The target, a Hedgehog/Intein (Hint) domain-containing protein from Jannaschia, presents a chemically mixed site. Acidic and basic side chains lie among nonpolar ones, spread over strands, helices and proline-rich loops. A binder must cover the nonpolar surface without burying a charge that has no partner.

Target sequence: MSQPRIFAAPSANPETDVAPRPKRVSPDVEPAPRRVPALDAGPEALPCLHAGVRVQTPDGAVLVEVLKAGQRVVLHGGQEATLTNVERFVISRPDWAYRAPTWPIRVPVGALGNTAPLRLSPGMRVLLQGPAVSERCGGEVLVAIRDLVGIGGIARDRPLSDIRYFQLSLPDHALLSVEGAYCETAPAGPRLVRPEAERGAARIAFASMSGRPLLE

Starting nanobody, 123 residues: QVQLQESGGGLVQPGGSLRLSCAASGDFIRILYMGWYRQAPGHQRELVAVKYSGGSIIYTESVKGRFTISRDNARKMVYLQMNSLKPEDTAVYYCNARVSYKKGYVRYERDYWGQGTQVTVSS

Predicted structure:
């Protein structure tokens, strides 16, 4: 299992046939193959970690920017898996200055149980769990971090330099252990809760956990 | 699409030398760096040497003074000259290249890997 597979479609051509990849098994939502470089799709909509975030590995937490295919990471539940790809996306100041939707979302220490501040792409889904979540959502849920902005100090973070996003890929959908929070990898996983109910109920549950109720 | 092809691995006695080669081919525009990683059984893949397009070179500590990385930009080649080989250098060696593309407002940077070439150092 040490043979790396390089999944590359960095040219203007659509992403095409790559080395063996996980078969999609009848999910609620069909994951579309990510086409790099799709004109309107950008890394802010993908599950990315910003540079400076640390990912748990068997040998300790390491900066996301030093991870490569073939290295092992620790998942939710303590299992280990081997990265199949790490893709980096850079958005320079002239491009992000007028595109606030591309900006990372900052997660303060403790907001997700995290032990350090996190910077995540807006499309990164994070695990919410606990009694309030189970009660209102019927179990654990994955929620895009952008949908938690305004709760628990979570906010869109204007960059100081280039935006550097990293998308980590595994053979199957999984949740990475990231500074005590759990963040989604590629490929995308099934939805745990329908989007409309998921956002409302998840936001209410999360707000109750952070001690700042949403105004209704 | 970028392809990397390694060659030059083999069996060598302790203290011996090998020269690894890697050719980059395919549809690419800009290579940010090329280098070598290695993986021994039971270990994670580790950096050996990398040479950036700007000329900077990084070696892992255990190979400094023994290994030399070089590039031929015109032929899209990277080489690893390995001298004073030790049994601890036994591993599969992987060529790595990072290339850059720009599409719209995003600069994509992607790693490409070769299939690996075995280096075995034993008497």

Numbering runs sequentially along each chain, rather than by an antibody scheme. Every structure here is computed, and each verdict on binding comes from a modelled interface, not a measurement. Each mutant is made from the running best and compared with it.

## Mutant 1: position 101

The binder's Tyr101, in CDR3, has no steady contact with the target. What does tryptophan in place of Tyr101 do?

Prediction: Binding is stronger, and this mutant becomes the running best. Trp101 finds no steady partner either, but the pose shifts and the binder's framework Gln44 settles against target Gln71. The benefit may be indirect.

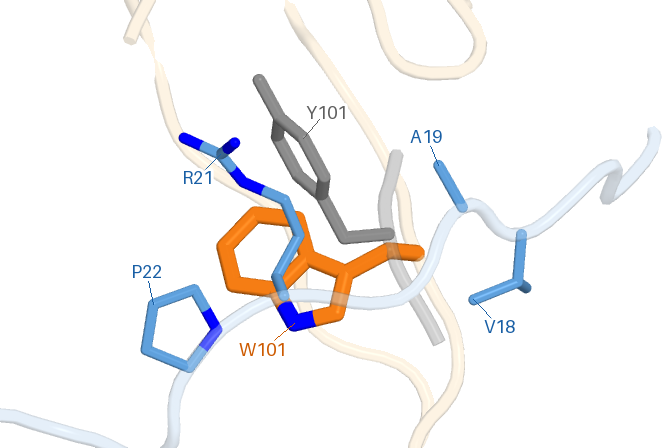
Tryptophan in place of Tyr101, with the old binder overlaid on the new pose, near target Val18, Arg21 and Pro22 (old side chain gray, new orange, target blue). Throughout, dashed lines are the polar contacts of just the one model drawn; the discussion ignores those that don't recur across predictions.

## Mutant 2: positions 30 and 106

What follows from isoleucine in place of both Arg30 and Val106? The CDR1 arginine has no steady partner, while the CDR3 valine rests on target Pro43 and Phe89.

Prediction: The pair is predicted to bind far worse, and no reliable pose emerges. Isoleucine might crowd the valine's space, but the two edits cannot be separated here.

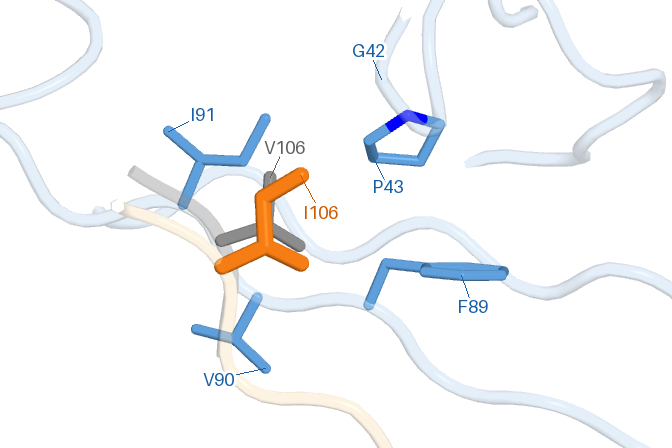
Isoleucine in place of Val106, with target Pro43, Phe89 and Ile91.

## Mutant 3: position 107

Arg107 in CDR3 lies against target Val90, and their backbones share a hydrogen bond. How does isoleucine in place of Arg107 fare?

Prediction: Predicted binding is weaker. The backbone bond survives, but the packing on Val90 goes, as does the binder's Gln44 contact with target Gln71 in the shifted pose. Arginine's long, flexible stem probably reaches surface that a short, branched side chain misses.

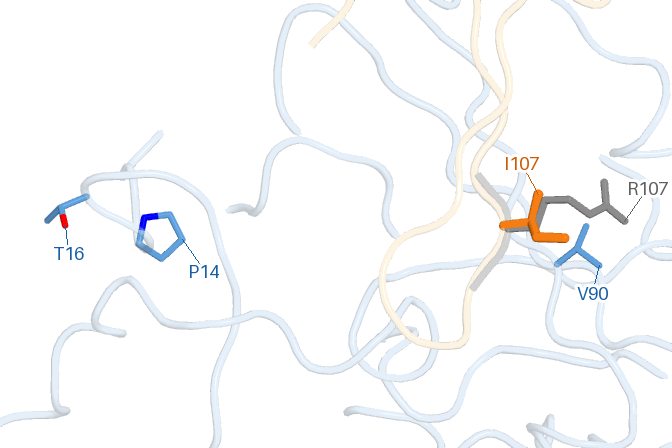
Isoleucine in place of Arg107, with target Pro14, Thr16 and Val90.

## Mutant 4: position 30

What happens with serine in place of Arg30, the CDR1 residue without a steady target contact?

Prediction: The effect is strongly negative, leaving no dependable pose. Contacts do not explain this. Arginine may support the loop's shape or attract acidic target residues from a distance, and its removal could also account for mutant 2.

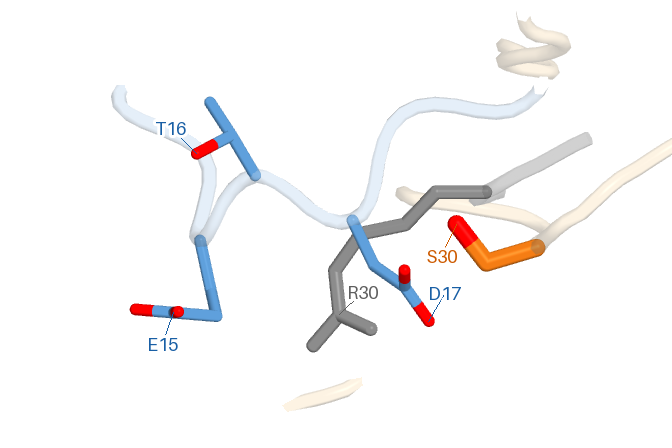
Serine in place of Arg30, overlaid on the earlier pose, near target Glu15, Thr16 and Asp17.

## Mutant 5: position 105

Tyr105 in CDR3 hydrogen-bonds to target Glu44 and nestles among Glu44, Ile91, Asp95, Arg99 and Thr102. What is the effect of methionine in place of Tyr105?

Prediction: Binding is much weaker, and the complex cannot be modelled with confidence. Methionine is nonpolar but has neither a flat ring nor a hydroxyl, and this partly polar pocket probably uses both.

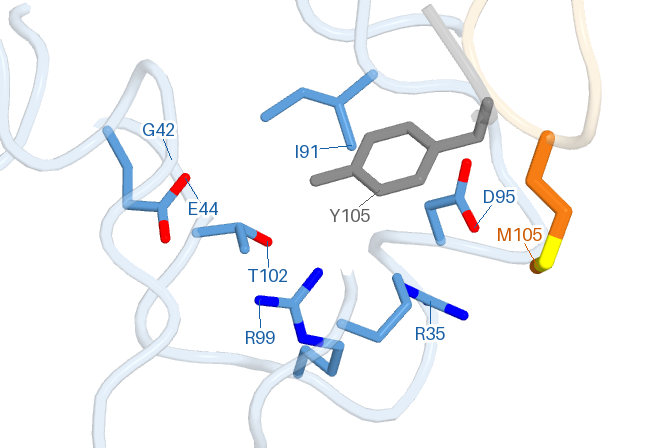
Methionine in place of Tyr105, with target Glu44, Ile91, Asp95, Arg99 and Thr102.

## Mutant 6: positions 103 and 107

In CDR3, Lys103 has no steady partner, and Arg107 meets target Val90 through packing and a backbone bond. What about serine in place of Lys103 with isoleucine in place of Arg107?

Prediction: This mutant is predicted to bind worse, in a different pose. Ser103 finds no partner, and Ile107 again keeps only the backbone bond. Since isoleucine alone was unfavorable, it may be enough to explain the loss.

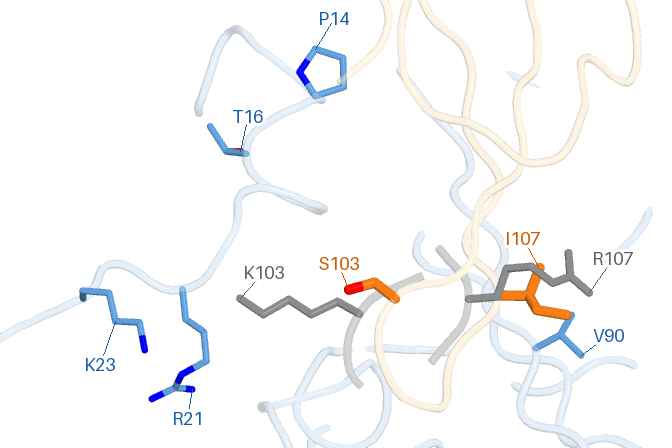
Serine in place of Lys103 and isoleucine in place of Arg107, with target Pro14, Arg21, Lys23 and Val90.

## Mutant 7: positions 29 and 108

Ile29 in CDR1 makes no steady contact, and Tyr108 in CDR3 leans on target Phe89. What comes of arginine in place of Ile29 and isoleucine in place of Tyr108?

Prediction: The effect is positive, and both edits join the running best. The pose shifts, and Ile108 touches target Glu87 as well as Phe89, while Arg29 has no steady partner. A compact side chain may fit this strand more closely, though neither edit is tested alone.

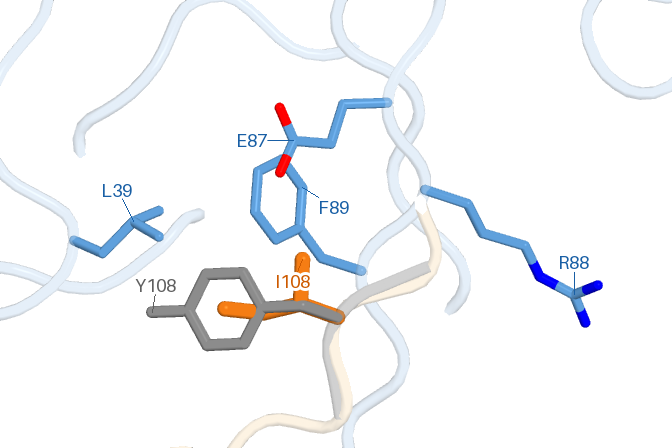
Isoleucine in place of Tyr108, with target Leu39, Glu87, Arg88 and Phe89.

## Mutant 8: position 103

The binder's Lys103 now grazes target Leu39. What does glutamine in place of Lys103 do?

Prediction: Binding is essentially unchanged, so the running best keeps lysine. The pose shifts and Gln103 has no steady contact. The positive charge here seems to contribute little.

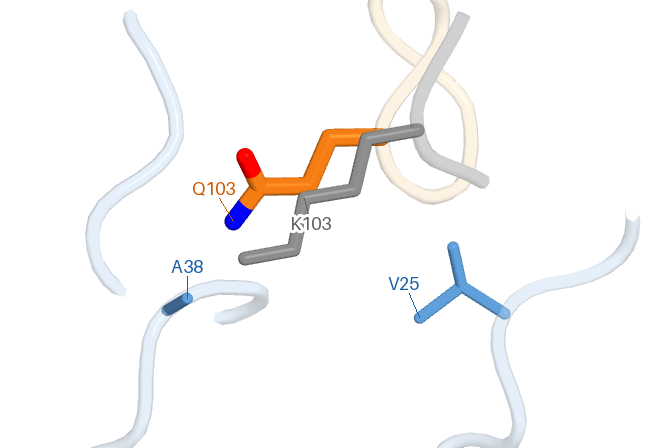
Glutamine in place of Lys103, with the old binder overlaid, near target Val25 and Ala38.

## Mutant 9: positions 105, 108 and 111

In CDR3, Tyr105 fills the pocket by target Glu44, Ile108 touches target Glu87 and Phe89, and Asp111 forms a salt bridge with target Lys68. What follows from asparagine in place of Tyr105, valine in place of Ile108 and glycine in place of Asp111?

Prediction: Predicted binding is far weaker, without a trustworthy pose. All three side chains shrink, plausibly giving up both packing and a charge pair, but their shares of the loss are unknown.

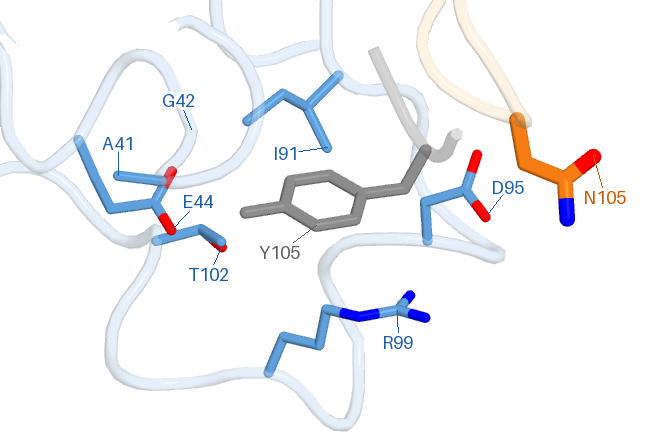
Asparagine in place of Tyr105, overlaid on the earlier pose, with target Glu44, Ile91, Asp95 and Arg99.

## Mutant 10: positions 33 and 98

Tyr33 in CDR1 hydrogen-bonds to target Lys68, while Arg98 in CDR3 sits near the like charges of target Lys68 and Arg88. How do phenylalanine in place of Tyr33 and proline in place of Arg98 fare?

Prediction: The mutant is predicted to bind worse. Phe33 rests on target Pro10 without the Lys68 bond, and Pro98 has no steady contact. As the pose shifts, the binder's Arg45 loses hydrogen bonds to target Ala69 and Gln71. The missing hydroxyl or proline's rigid backbone may outweigh any relief from repulsion.

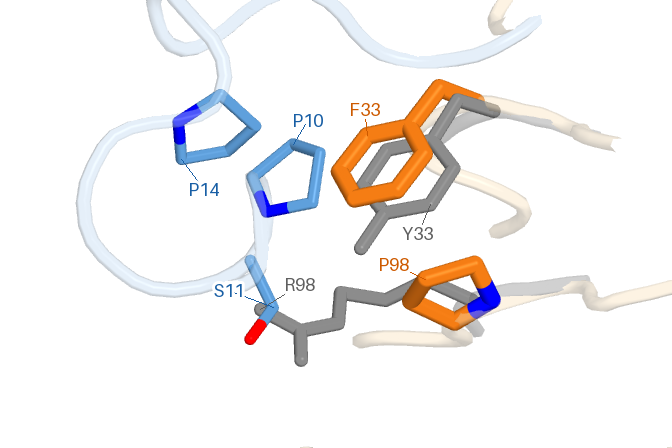
Phenylalanine in place of Tyr33 and proline in place of Arg98, with the old binder overlaid, near target Pro10, Ser11 and Pro14.

## Mutant 11: positions 98, 105 and 108

What results from lysine in place of Arg98, arginine in place of Tyr105 and threonine in place of Ile108? The original residues lie, respectively, near target Lys68 and Arg88, in the target's Glu44 pocket, and against target Glu87 and Phe89.

Prediction: The effect is sharply negative, and the pose is uncertain. Lysine retains the positive charge, the pocket loses its ring, and threonine brings polarity beside Phe89. Any of these could contribute.

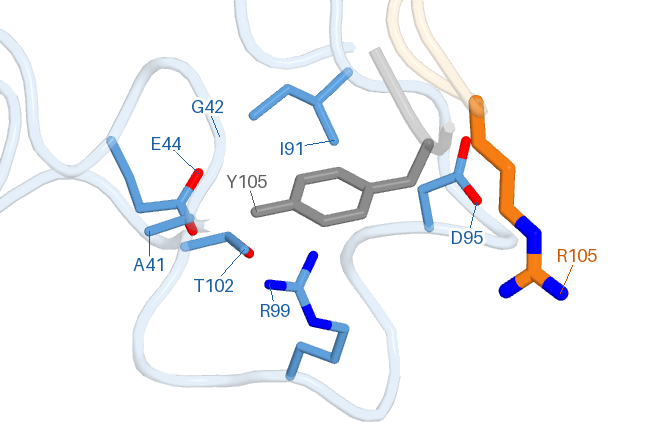
Arginine in place of Tyr105, with target Glu44, Ile91, Asp95 and Arg99.

## Mutant 12: position 108

The binder's Ile108 touches target Glu87 and Phe89. What does its isomer do, with leucine in place of Ile108?

Prediction: Binding is weaker. Like the original tyrosine, Leu108 touches Phe89 alone, and the binder's Trp101 meets target Ser26 in the shifted pose. Isoleucine branches next to the backbone, which favors an extended chain and may position it to cover Glu87.

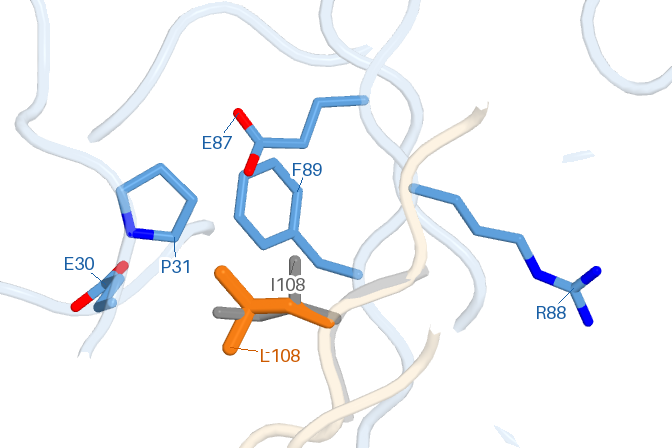
Leucine in place of Ile108, with the old binder overlaid, near target Glu87, Arg88 and Phe89.

## Mutant 13: positions 105 and 107

The binder's Tyr105 bonds to target Glu44 within its pocket, and Arg107 runs alongside target Val90. What happens with glutamate in place of Tyr105 and leucine in place of Arg107?

Prediction: The pair is predicted to bind much worse, with no convincing pose. Glutamate would bring negative charge toward target Glu44 and Asp95, though leucine may share the blame.

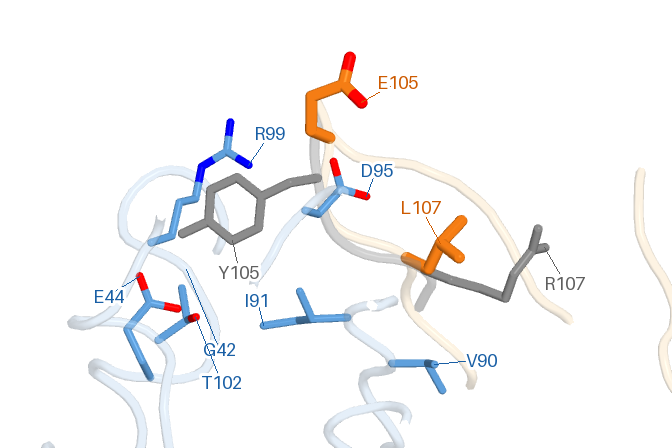
Glutamate in place of Tyr105 and leucine in place of Arg107, overlaid on the earlier pose, with target Glu44, Val90 and Asp95.

## Mutant 14: positions 98, 106 and 111

The binder's Arg98 lies near target Lys68 and Arg88, Val106 touches target Pro43, Phe89 and Ile91, and Asp111 pairs with Lys68. What about lysine in place of both Arg98 and Val106, with glutamate in place of Asp111?

Prediction: Predicted binding is much weaker. The binder adopts a different pose, in which none of the new residues holds a steady contact. A charge on valine's nonpolar patch is a plausible cause, but the longer acid might also disturb the salt bridge.

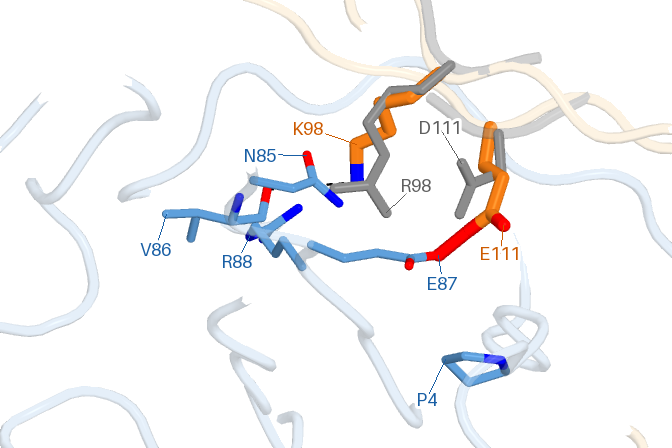
Lysine in place of Arg98 and glutamate in place of Asp111, with the old binder overlaid, near target Pro4, Glu87 and Arg88.

## Mutant 15: positions 98, 103 and 109

In CDR3, Arg98 neighbors target Lys68 and Arg88, Lys103 brushes target Leu39, and Glu109 holds Arg88 through packing, a salt bridge and a backbone bond. What follows from leucine in place of Arg98, glutamine in place of Lys103 and tyrosine in place of Glu109?

Prediction: Binding is stronger, and all three edits enter the running best. Tyr109 loses the salt bridge but keeps the backbone bond and spreads across target Pro14, Arg88 and Val90. Leu98 has no steady contact, and Gln103 hydrogen-bonds to the backbone of target Pro37. The binder's Gln44 also gains target Ile6, Phe7 and Asp59.

Broader packing and less repulsion probably compensate for the lost charge pair. Glutamine alone made no difference earlier, but the individual contributions here remain unresolved.

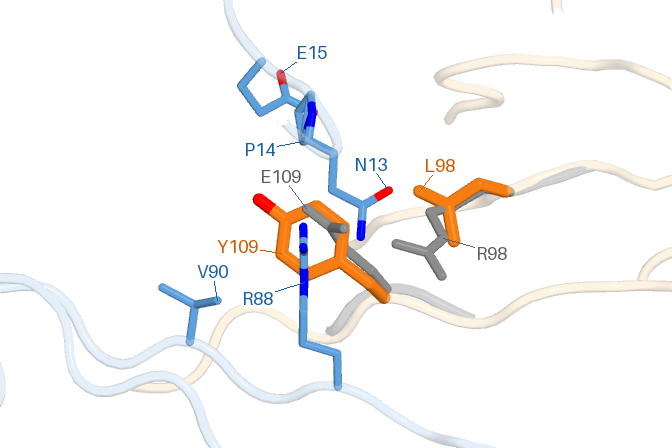
Leucine in place of Arg98 and tyrosine in place of Glu109, with the old binder overlaid, near target Pro14, Arg88 and Val90.

## Mutant 16: positions 33, 52 and 111

Tyr33 in CDR1 and Tyr52 in CDR2 both rest on target Pro10, hydrogen-bonding to target Lys68 and the Ser11 backbone respectively. The binder's Asp111 also holds Lys68. How do histidine in place of Tyr33, methionine in place of Tyr52 and glycine in place of Asp111 fare?

Prediction: The effect is strongly negative, and no pose is well defined. Together, the edits probably strip Lys68 of two polar partners and thin the aromatic cover on Pro10.

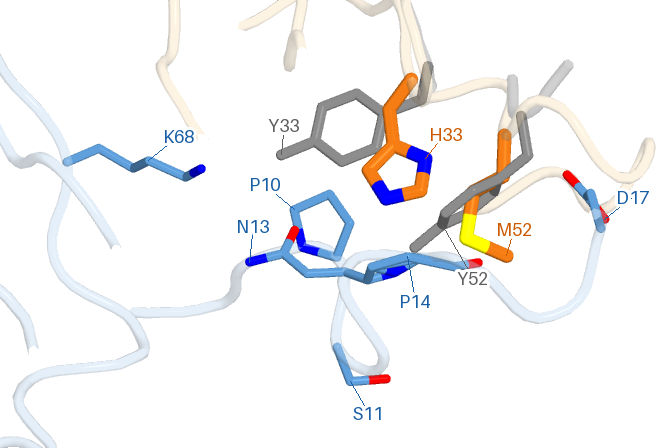
Histidine in place of Tyr33 and methionine in place of Tyr52, overlaid on the earlier pose, with target Pro10, Ser11 and Lys68.

## Mutant 17: positions 29, 32 and 102

Arg29 and Leu32 in CDR1 lack steady partners, while Lys102 in CDR3 forms a salt bridge with target Asp95. What comes of tyrosine in place of both Arg29 and Leu32, with tryptophan in place of Lys102?

Prediction: This mutant is predicted to bind far worse, despite new contacts. Tyr29 touches target Glu30 and Pro31, Tyr32 hydrogen-bonds to target Pro14 and Glu15, and Trp102 meets target Arg21. These apparently fail to repay the loss of the Asp95 bridge and of the binder's Gln44 bond to target Asp59.

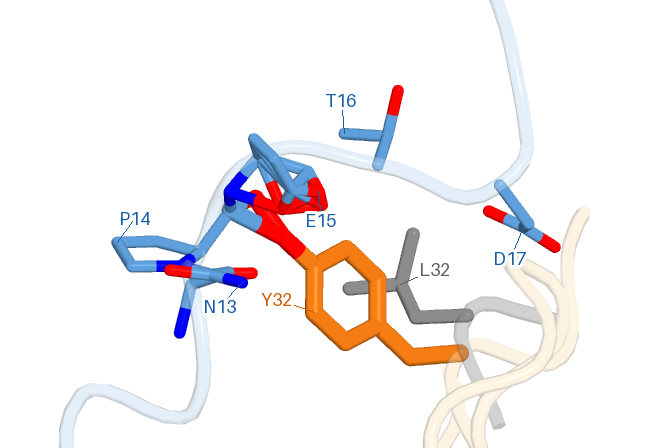
Tyrosine in place of Leu32, with target Pro14, Glu15 and Asp17.

## Mutant 18: positions 27 and 102

Asp27 in CDR1 just reaches target Pro31, and the binder's Lys102 pairs with target Asp95. What is the effect of proline in place of Asp27 and isoleucine in place of Lys102?

Prediction: Predicted binding is far weaker. Pro27 still skims Pro31, and Ile102 only grazes target Glu30. The shifted pose also separates the binder's Tyr33 from target Pro10, and its Gln44 from target Ile6 and Phe7. The broken Asp95 bridge, shared with mutant 17, is a likely cause, though never tested alone.

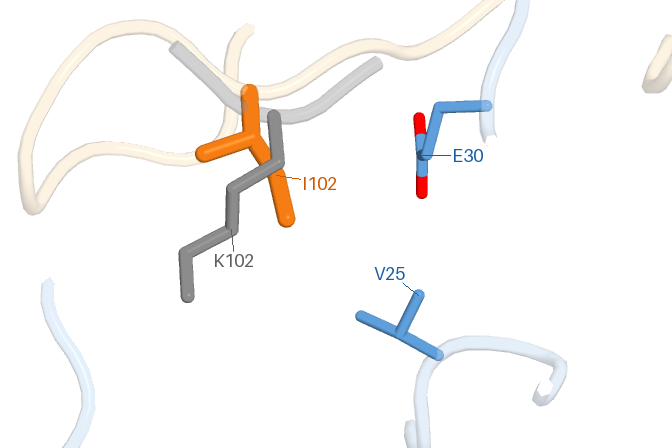
Isoleucine in place of Lys102, with the old binder overlaid, near target Val25 and Glu30.

## The resulting design

The overall best is mutant 15, carrying Arg29, Leu98, Trp101, Gln103, Ile108 and Tyr109. It is predicted to bind far better than the starting nanobody, with a confidently modelled interface in which Trp101 now rests on target Pro33 and Val36.

Final sequence: QVQLQESGGGLVQPGGSLRLSCAASGDFRRILYMGWYRQAPGHQRELVAVKYSGGSIIYTESVKGRFTISRDNARKMVYLQMNSLKPEDTAVYYCNALVSWKQGYVRIYRDYWGQGTQVTVSS

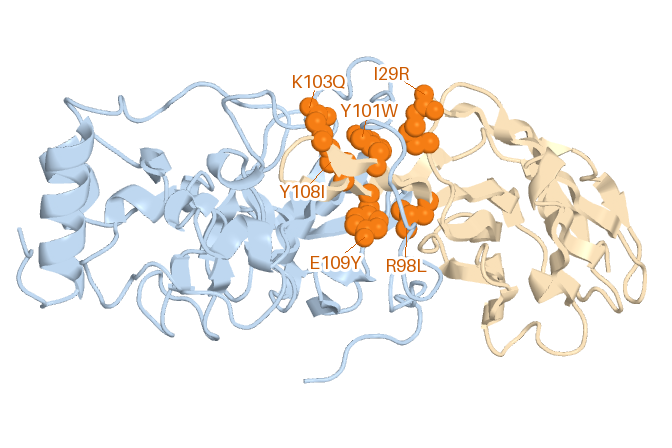
The whole final complex, with the target pale blue, the binder pale orange and side chains that differ from the start as orange spheres.

## What this target wants

The predictions favor a CDR3 that pairs its backbone with the target strand at Arg88 and Val90. Along it, they favor tyrosine at binder position 105 for the Glu44 pocket, compact nonpolar residues at 106 and 108 (valine and isoleucine) against Phe89, and arginine over isoleucine at 107. Tyrosine at 109 is favored in combination with leucine at 98 and glutamine at 103.

Around this core, the best model pairs binder Lys102, Arg110 and Asp111 with target Asp95, Glu87 and Lys68, respectively. The binder's Tyr33 and Tyr52 cover target Pro10, and its framework Gln44 and Arg45 hold the strand around target Gln71.

The predictions argue against replacing the binder's Tyr105 or Arg30 and, less directly, against charging position 106 or breaking the salt bridges to target Asp95 and Lys68. A residue without visible contacts can still matter, and extra contacts need not mean stronger predicted binding.